Engineer: The target is a DUF6794 domain-containing protein from Pseudomonas: MQDPAIPDTERWPTTVEAAVEQLLAMLSEESKSTVREMPEEELIHCHYGLGMAIRNEFGLWKGNEKLLKAACPAGGHPDDASMAIIRALWVWLRSKQVIEGVYQTLH

The starting minibinder is: MSKVEKLYEKYEKYFIDDVIKITLRNLKNALLDVEEVVDSEDFDEEEFEFESDYFLGSADDFIEYLELEGKEKQVKIIEKFIDLYDEIAERR

This is the structural model for those sequences.
């Protein structure tokens, strides 16, 4: 009988975009606001917090080589991949804010 | 229900922040993976070493983060997961 507690590895994202989409669904609005408001040079401070959660949630240590390659095409470590994903999340959060501003101006 | 799941259910309420809650769930699952290897009819020592190293490394990283955040109660809870790991590892 299959152990129902065993995670389904097929649910791991295999692209940076999919990883960002999953993070947007999992994170609270407070966490998103914190990331959005961080200066770029402070994103490294997420290494032990959000970065740790990403590395473990998305299977970066457990064989998600597609996501590793997507985040670090030149060859990468889970630490580098998680930071690339955090940067992509950060860009998305700030770009949505800019896009919403432009949209309201045009309408 | 595995003792790992019971430990998780007992203490998950103390991990309120979304990041540490996600991380606790992942740590619980990592320990379940160790337990599955230990309890397997086809015990594989290399698989045990891999899953053990992953769980122990993840637990150590989590403790370091929790200490930086001043979350001493949560550190003690992670130490209970490590104690349970020791119990599981002894029955191999």
């Amino acid at each position: 009988m299959q152990d129902p507690a065993i995670p389904d590895t097929e649910r791991w994202p295999t692209t940076v975009e999919a990883a960002v989409e999953q993070l947007l669904a999992m994170l609270s609005e407070e966490s998103k606001s914190t990331v959005r408001e961080m200066p770029e040079e402070e994103l490294i401070h997420c290494h032990y917090g959000l970065g740790m959660a990403i590395r473990n949630e998305f299977g970066l240590w457990k064989g998600n080589e597609k996501l590793l390659k997507a985040a670090c095409p030149a060859g990468g470590h889970p630490d580098d991949a998680s930071m690339a994903i955090i940067r992509a999340l950060w860009v998305w959060l700030r770009s949505k804010q800019v896009i919403e501003g432009v949209y309201q101006t045009l309408h | 229900m595995s003792k790992v799941e019971k430990l998780y259910e007992k203490y998950e309420k103390y991990f309120i922040d979304d990041v540490i809650k996600i991380t606790l769930r992942n740590l619980k699952n990592a320990l379940l993976d160790v337990e599955e290897v230990v309890d397997s009819e086809d015990f594989d020592e290399e698989e045990f070493e891999f899953e053990s190293d992953y769980f122990l490394g993840s637990a150590d990283d989590f403790i370091e983060y929790l200490e930086l955040e001043g979350k001493e109660k949560q550190v003690k809870i992670i130490e209970k997961f490590i104690d349970l790991y020791d119990e599981i590892a002894e029955r191999r």

All structures and outcomes here are computed rather than measured.

What is the expected effect of T23->L + Y54->F on binding?

Analyst: It is expected to enhance binding, and this variant becomes the working design. On binder helix 2, leucine keeps threonine's contact with target M52 and also reaches A53. On helix 3, phenylalanine stays against target W61 and K62 but gives up tyrosine's hydrogen bond to N56. Added nonpolar contact may outweigh that loss, though neither replacement can be credited alone.

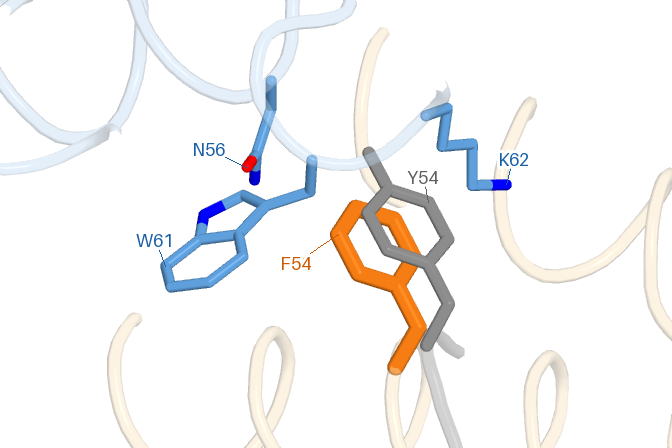
Y54->F beside target N56, W61 and K62, with the old side chain gray, the new one orange and target residues blue. Each close-up shows one of several predicted models, with close polar atoms joined by dashes; only those that persist from model to model count as bonds in the text.

Engineer: What's I22->R + D33->E + Y65->F likely to do to binding?

Analyst: Likely diminish it greatly, with no reliable placement of the binder. In the working design, I22 rests against target M26, A53 and E57, binder D33 pairs with target K62, and binder Y65 lies on target Y48 and G49. Putting a long, charged arginine in isoleucine's partly nonpolar site is the most drastic change and a plausible cause.

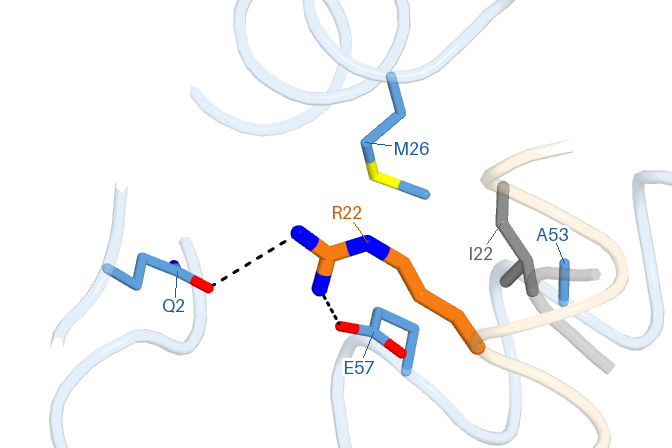
I22->R with target M26, A53 and E57.

Engineer: Does D17->E + N26->P favour binding or disfavour it?

Analyst: Neither, the prediction suggests, so the working design stays. Binder loop position 17 makes no lasting target contact with either acid. Proline at 26 touches target N56 and E57, as asparagine does. Proline usually strains a helix, and the contacts don't explain why it is tolerated here.

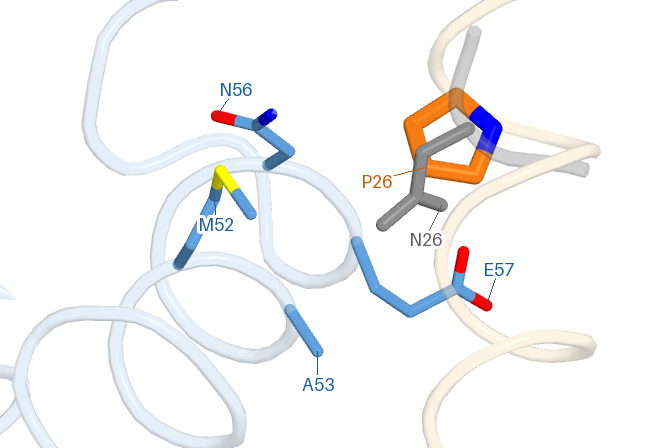
N26->P with target M52, A53, N56 and E57.

Engineer: What effect should I expect from D18->Y + R25->M?

Analyst: Binding is expected to fall sharply, and no dependable complex emerges. On helix 2, binder D18 hydrogen-bonds to target S28 and S31, including the S28 backbone, while binder R25 forms a salt bridge with target E57. Tyrosine probably cannot fit the compact aspartate's network, and methionine has no charge to pair. Either loss could be responsible.

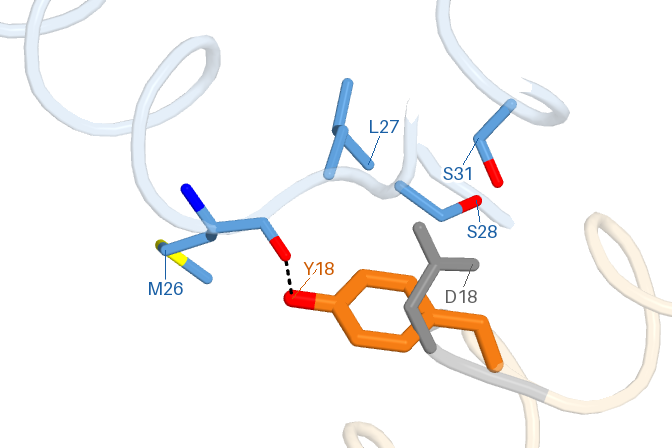
D18->Y with target M26, L27, S28 and S31.

Engineer: What's I22->N + E36->F likely to do?

Analyst: Likely weaken binding severely, leaving the binder's position uncertain. Binder E36 has no consistent contact with the target, so suspicion falls on position 22, where a polar amide would poorly replace isoleucine against target M26 and A53. A cost from the new phenylalanine remains possible.

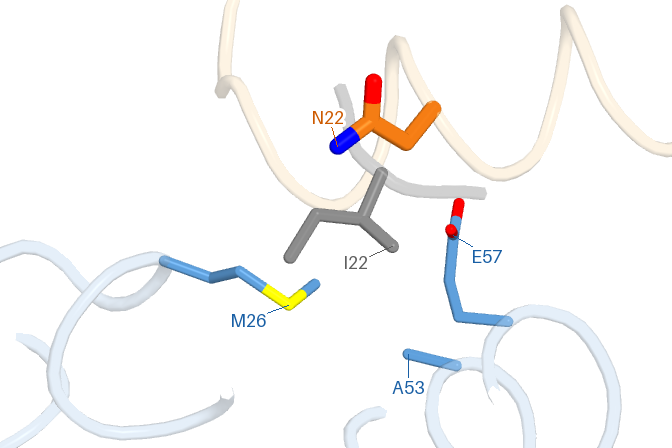
I22->N with target M26, A53 and E57.

Engineer: Is L23->Y + S58->Q + Y65->Q favourable or unfavourable?

Analyst: Strongly unfavourable in the prediction, with no trustworthy bound arrangement. Binder L23 sits against target M52 and A53, and binder S58 only grazes target M52 and N56. Enlarging both may crowd that target helix, while glutamine at 65 removes the ring covering target Y48 and G49. These effects can't be separated.

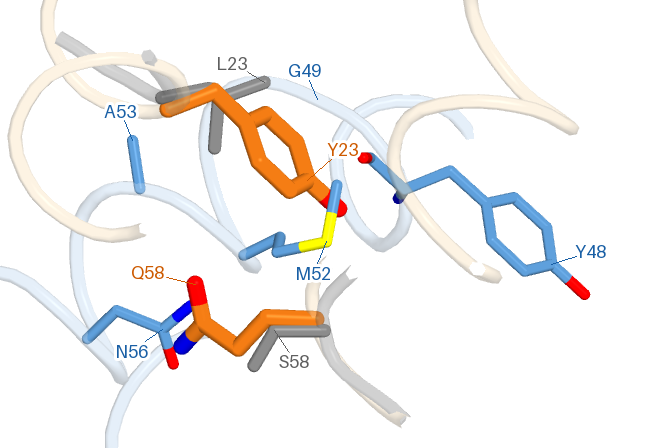
L23->Y + S58->Q laid onto the earlier design's pose, with target Y48, G49, M52, A53 and N56.

Engineer: What is the expected effect of I22->E alone?

Analyst: It is expected to diminish binding greatly, and the binder finds no convincing position. Here position 22 alone is responsible. Glutamate would bring a negative charge against nonpolar target M26 and A53, close to acidic E57. I infer that this site needs a hydrophobic side chain, which also fits the arginine and asparagine variants.

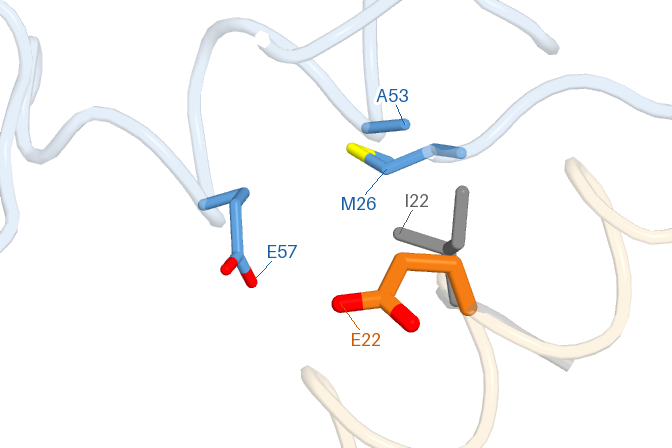
I22->E with target M26, A53 and E57.

Engineer: What's L23->E likely to do to binding?

Analyst: Likely enhance it greatly, and this becomes the working design. Leucine touches target M52 and A53, whereas glutamate lies against M52 and N56 and hydrogen-bonds to N56. Its carbon stem apparently preserves some packing while its tip reaches a polar partner. Target M52 also regains contact with binder Y65 and loses it with binder D61, so the hydrogen bond may be only part of the reason.

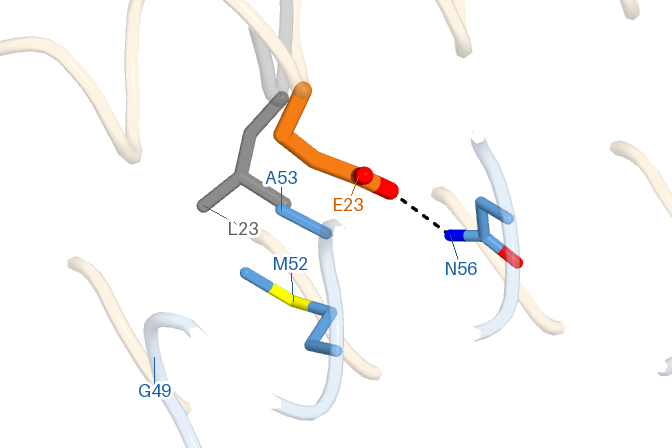
L23->E with target G49, M52, A53 and N56.

Engineer: Does F54->W favour binding or disfavour it?

Analyst: It is predicted to disfavour it strongly. Both rings rest against target W61 and K62, so the contacts don't explain the drop. The larger, rigid indole may be harder to accommodate beside that target loop.

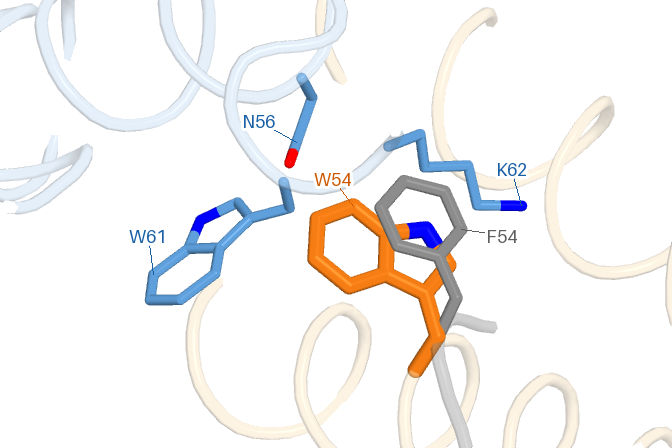
F54->W with target N56, W61 and K62.

Engineer: What should I expect from E5->D + N26->A + F54->M?

Analyst: The variant is expected to enhance binding, and all three replacements enter the working design. Position 5, on binder helix 1, has no stable target contact either way. Alanine at 26 still touches target N56 and E57 but loses asparagine's hydrogen bond to the A53 backbone. Methionine at 54 keeps target W61 and K62 as partners and may mould to them better than a ring. Elsewhere, binder E23 gains contact with target A53, and binder D33 gains a salt bridge with target R11. This variant alone can't apportion the credit.

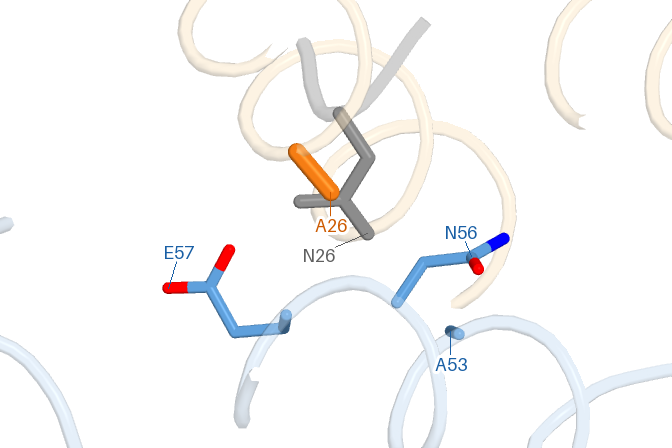
N26->A with target A53, N56 and E57.

Engineer: What's I22->A + E51->L likely to do?

Analyst: Likely reduce binding sharply, with no credible docked structure. Alanine is nonpolar but probably too short to fill isoleucine's place among target M26, A53 and E57. Leucine at 51 also removes a salt bridge from binder helix 3 to target K62, so both may contribute.

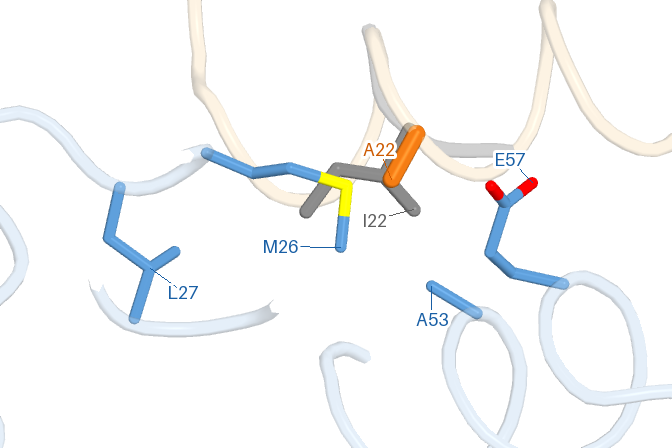
I22->A laid onto the earlier design's pose, with target M26, L27, A53 and E57.

Engineer: Does M54->F on its own favour binding or disfavour it?

Analyst: It disfavours it heavily, according to the prediction. Phenylalanine meets target W61 and K62 just as methionine does, so flexibility is only a possible explanation. The reversal does isolate position 54, showing that methionine matters in the working design.

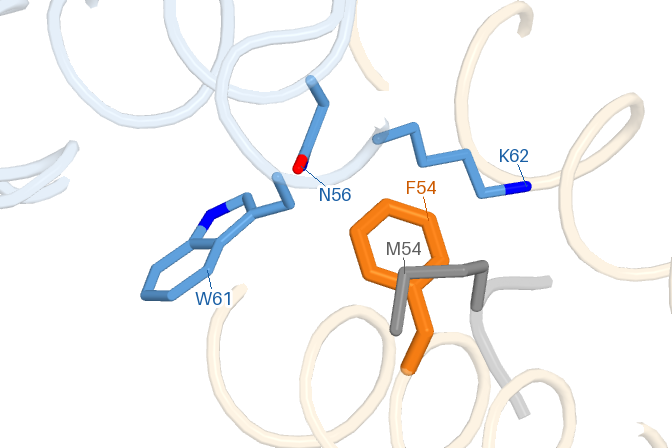
M54->F with target N56, W61 and K62.

Engineer: What is the expected effect of D18->V + E23->V?

Analyst: A large loss of binding is expected, and the binder can't be placed reliably. Valine's side chain cannot make the hydrogen bonds from binder D18 to target S28 and S31, or from binder E23 to target N56. Its branching near the backbone also suits helices poorly. Either replacement, or both, could account for the result.

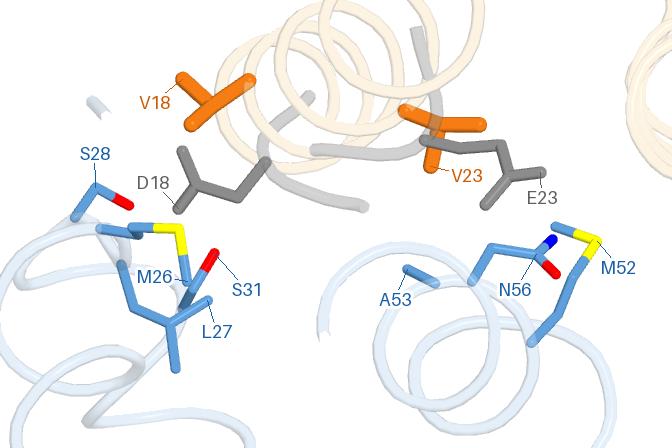
D18->V + E23->V laid onto the earlier design's pose, with target L27, S28, S31, M52, A53 and N56.

Engineer: What's E23->L alone likely to do?

Analyst: Likely little or nothing, so the working design keeps glutamate. Leucine loses the hydrogen bond to target N56 but still covers M52, A53 and N56. Glutamate's earlier large advantage therefore seems to depend on its surroundings, which now include binder A26 and M54. The contacts don't settle why.

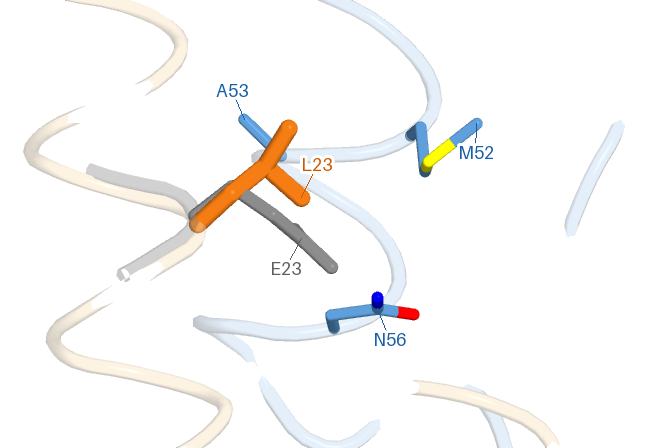
E23->L with target M52, A53 and N56.

Engineer: Is M54->W + E64->M favourable or unfavourable?

Analyst: It is predicted to be very unfavourable. Tryptophan retains methionine's contacts with target W61 and K62, though it fared badly here before. Further along helix 3, binder E64 touches and hydrogen-bonds to target Y48, whereas methionine makes no persistent contact. Both replacements plausibly cost something.

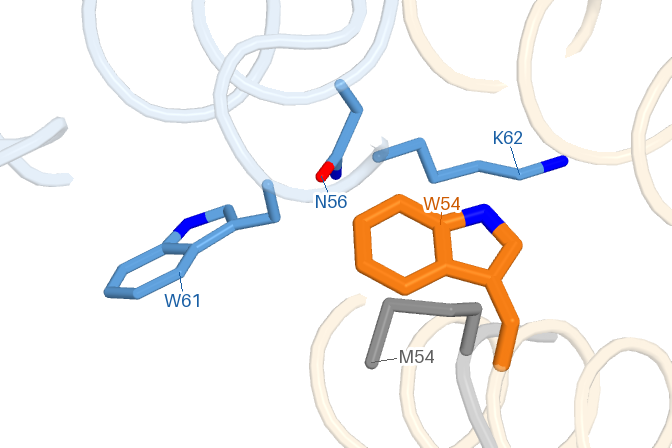
M54->W with target N56, W61 and K62.

Engineer: What effect is expected from D33->S + F62->L?

Analyst: It is expected to diminish binding greatly, leaving no well-defined complex. Binder D33 forms salt bridges with target R11 and K62, despite lying near the like-charged target D8. Neutral serine would ease that repulsion but forfeit the bridges. Binder F62 only brushes target M52, yet it might support the binder's own fold, so the cause stays open.

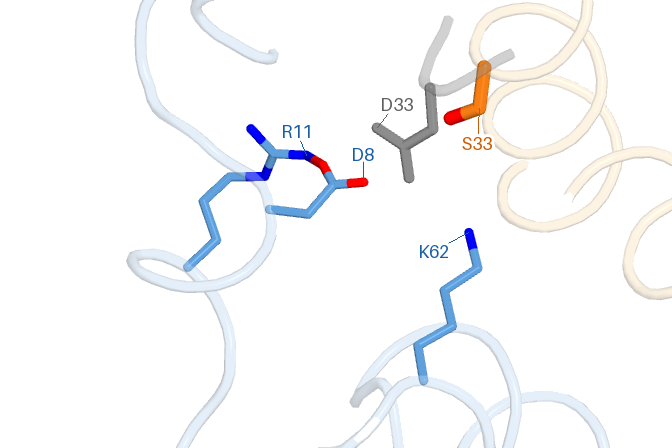
D33->S with target D8, R11 and K62.

Engineer: Which design is best overall?

Analyst: The working design carrying E5->D + T23->E + N26->A + Y54->M relative to the start. It is predicted to bind far better than the starting design, with a confidently modelled interface.

Its sequence is: MSKVDKLYEKYEKYFIDDVIKIELRALKNALLDVEEVVDSEDFDEEEFEFESDMFLGSADDFIEYLELEGKEKQVKIIEKFIDLYDEIAERR

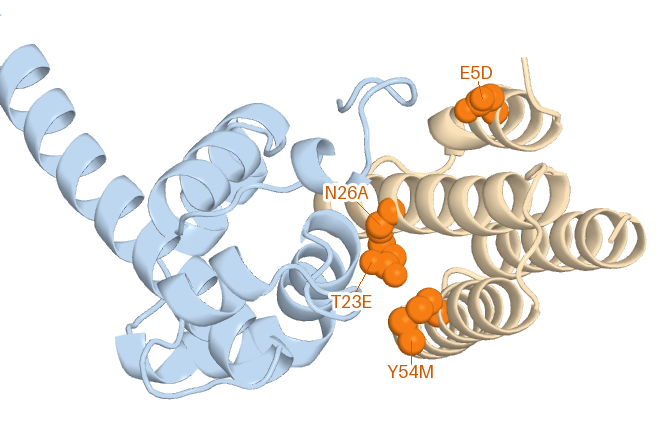
The whole final complex, with the target pale blue, the binder pale orange and side chains that differ from the start as orange spheres.

Engineer: What does this target want from a binder?

Analyst: The predictions favour close nonpolar packing from binder helices 2 and 3, flanked by polar contacts. The clearest preferences are isoleucine at 22, against target M26 and A53, and flexible methionine at 54, against target W61 and K62. At 23, glutamate suits target M52 and N56, although leucine does about as well in the final design. Small alanine suffices at 26.

Less certainly, because these positions change only alongside others, the predictions favour keeping binder D18 for target S28 and S31, binder R25 for target E57, and acids at 33 and 51 for target K62, with 33 also reaching R11. The same holds for binder E64 and Y65 beside target Y48.

They disfavour glutamate at 22, and probably other charged, polar or very small side chains there. They also argue against tryptophan or phenylalanine in place of binder M54, and possibly against added bulk at 23 and 58.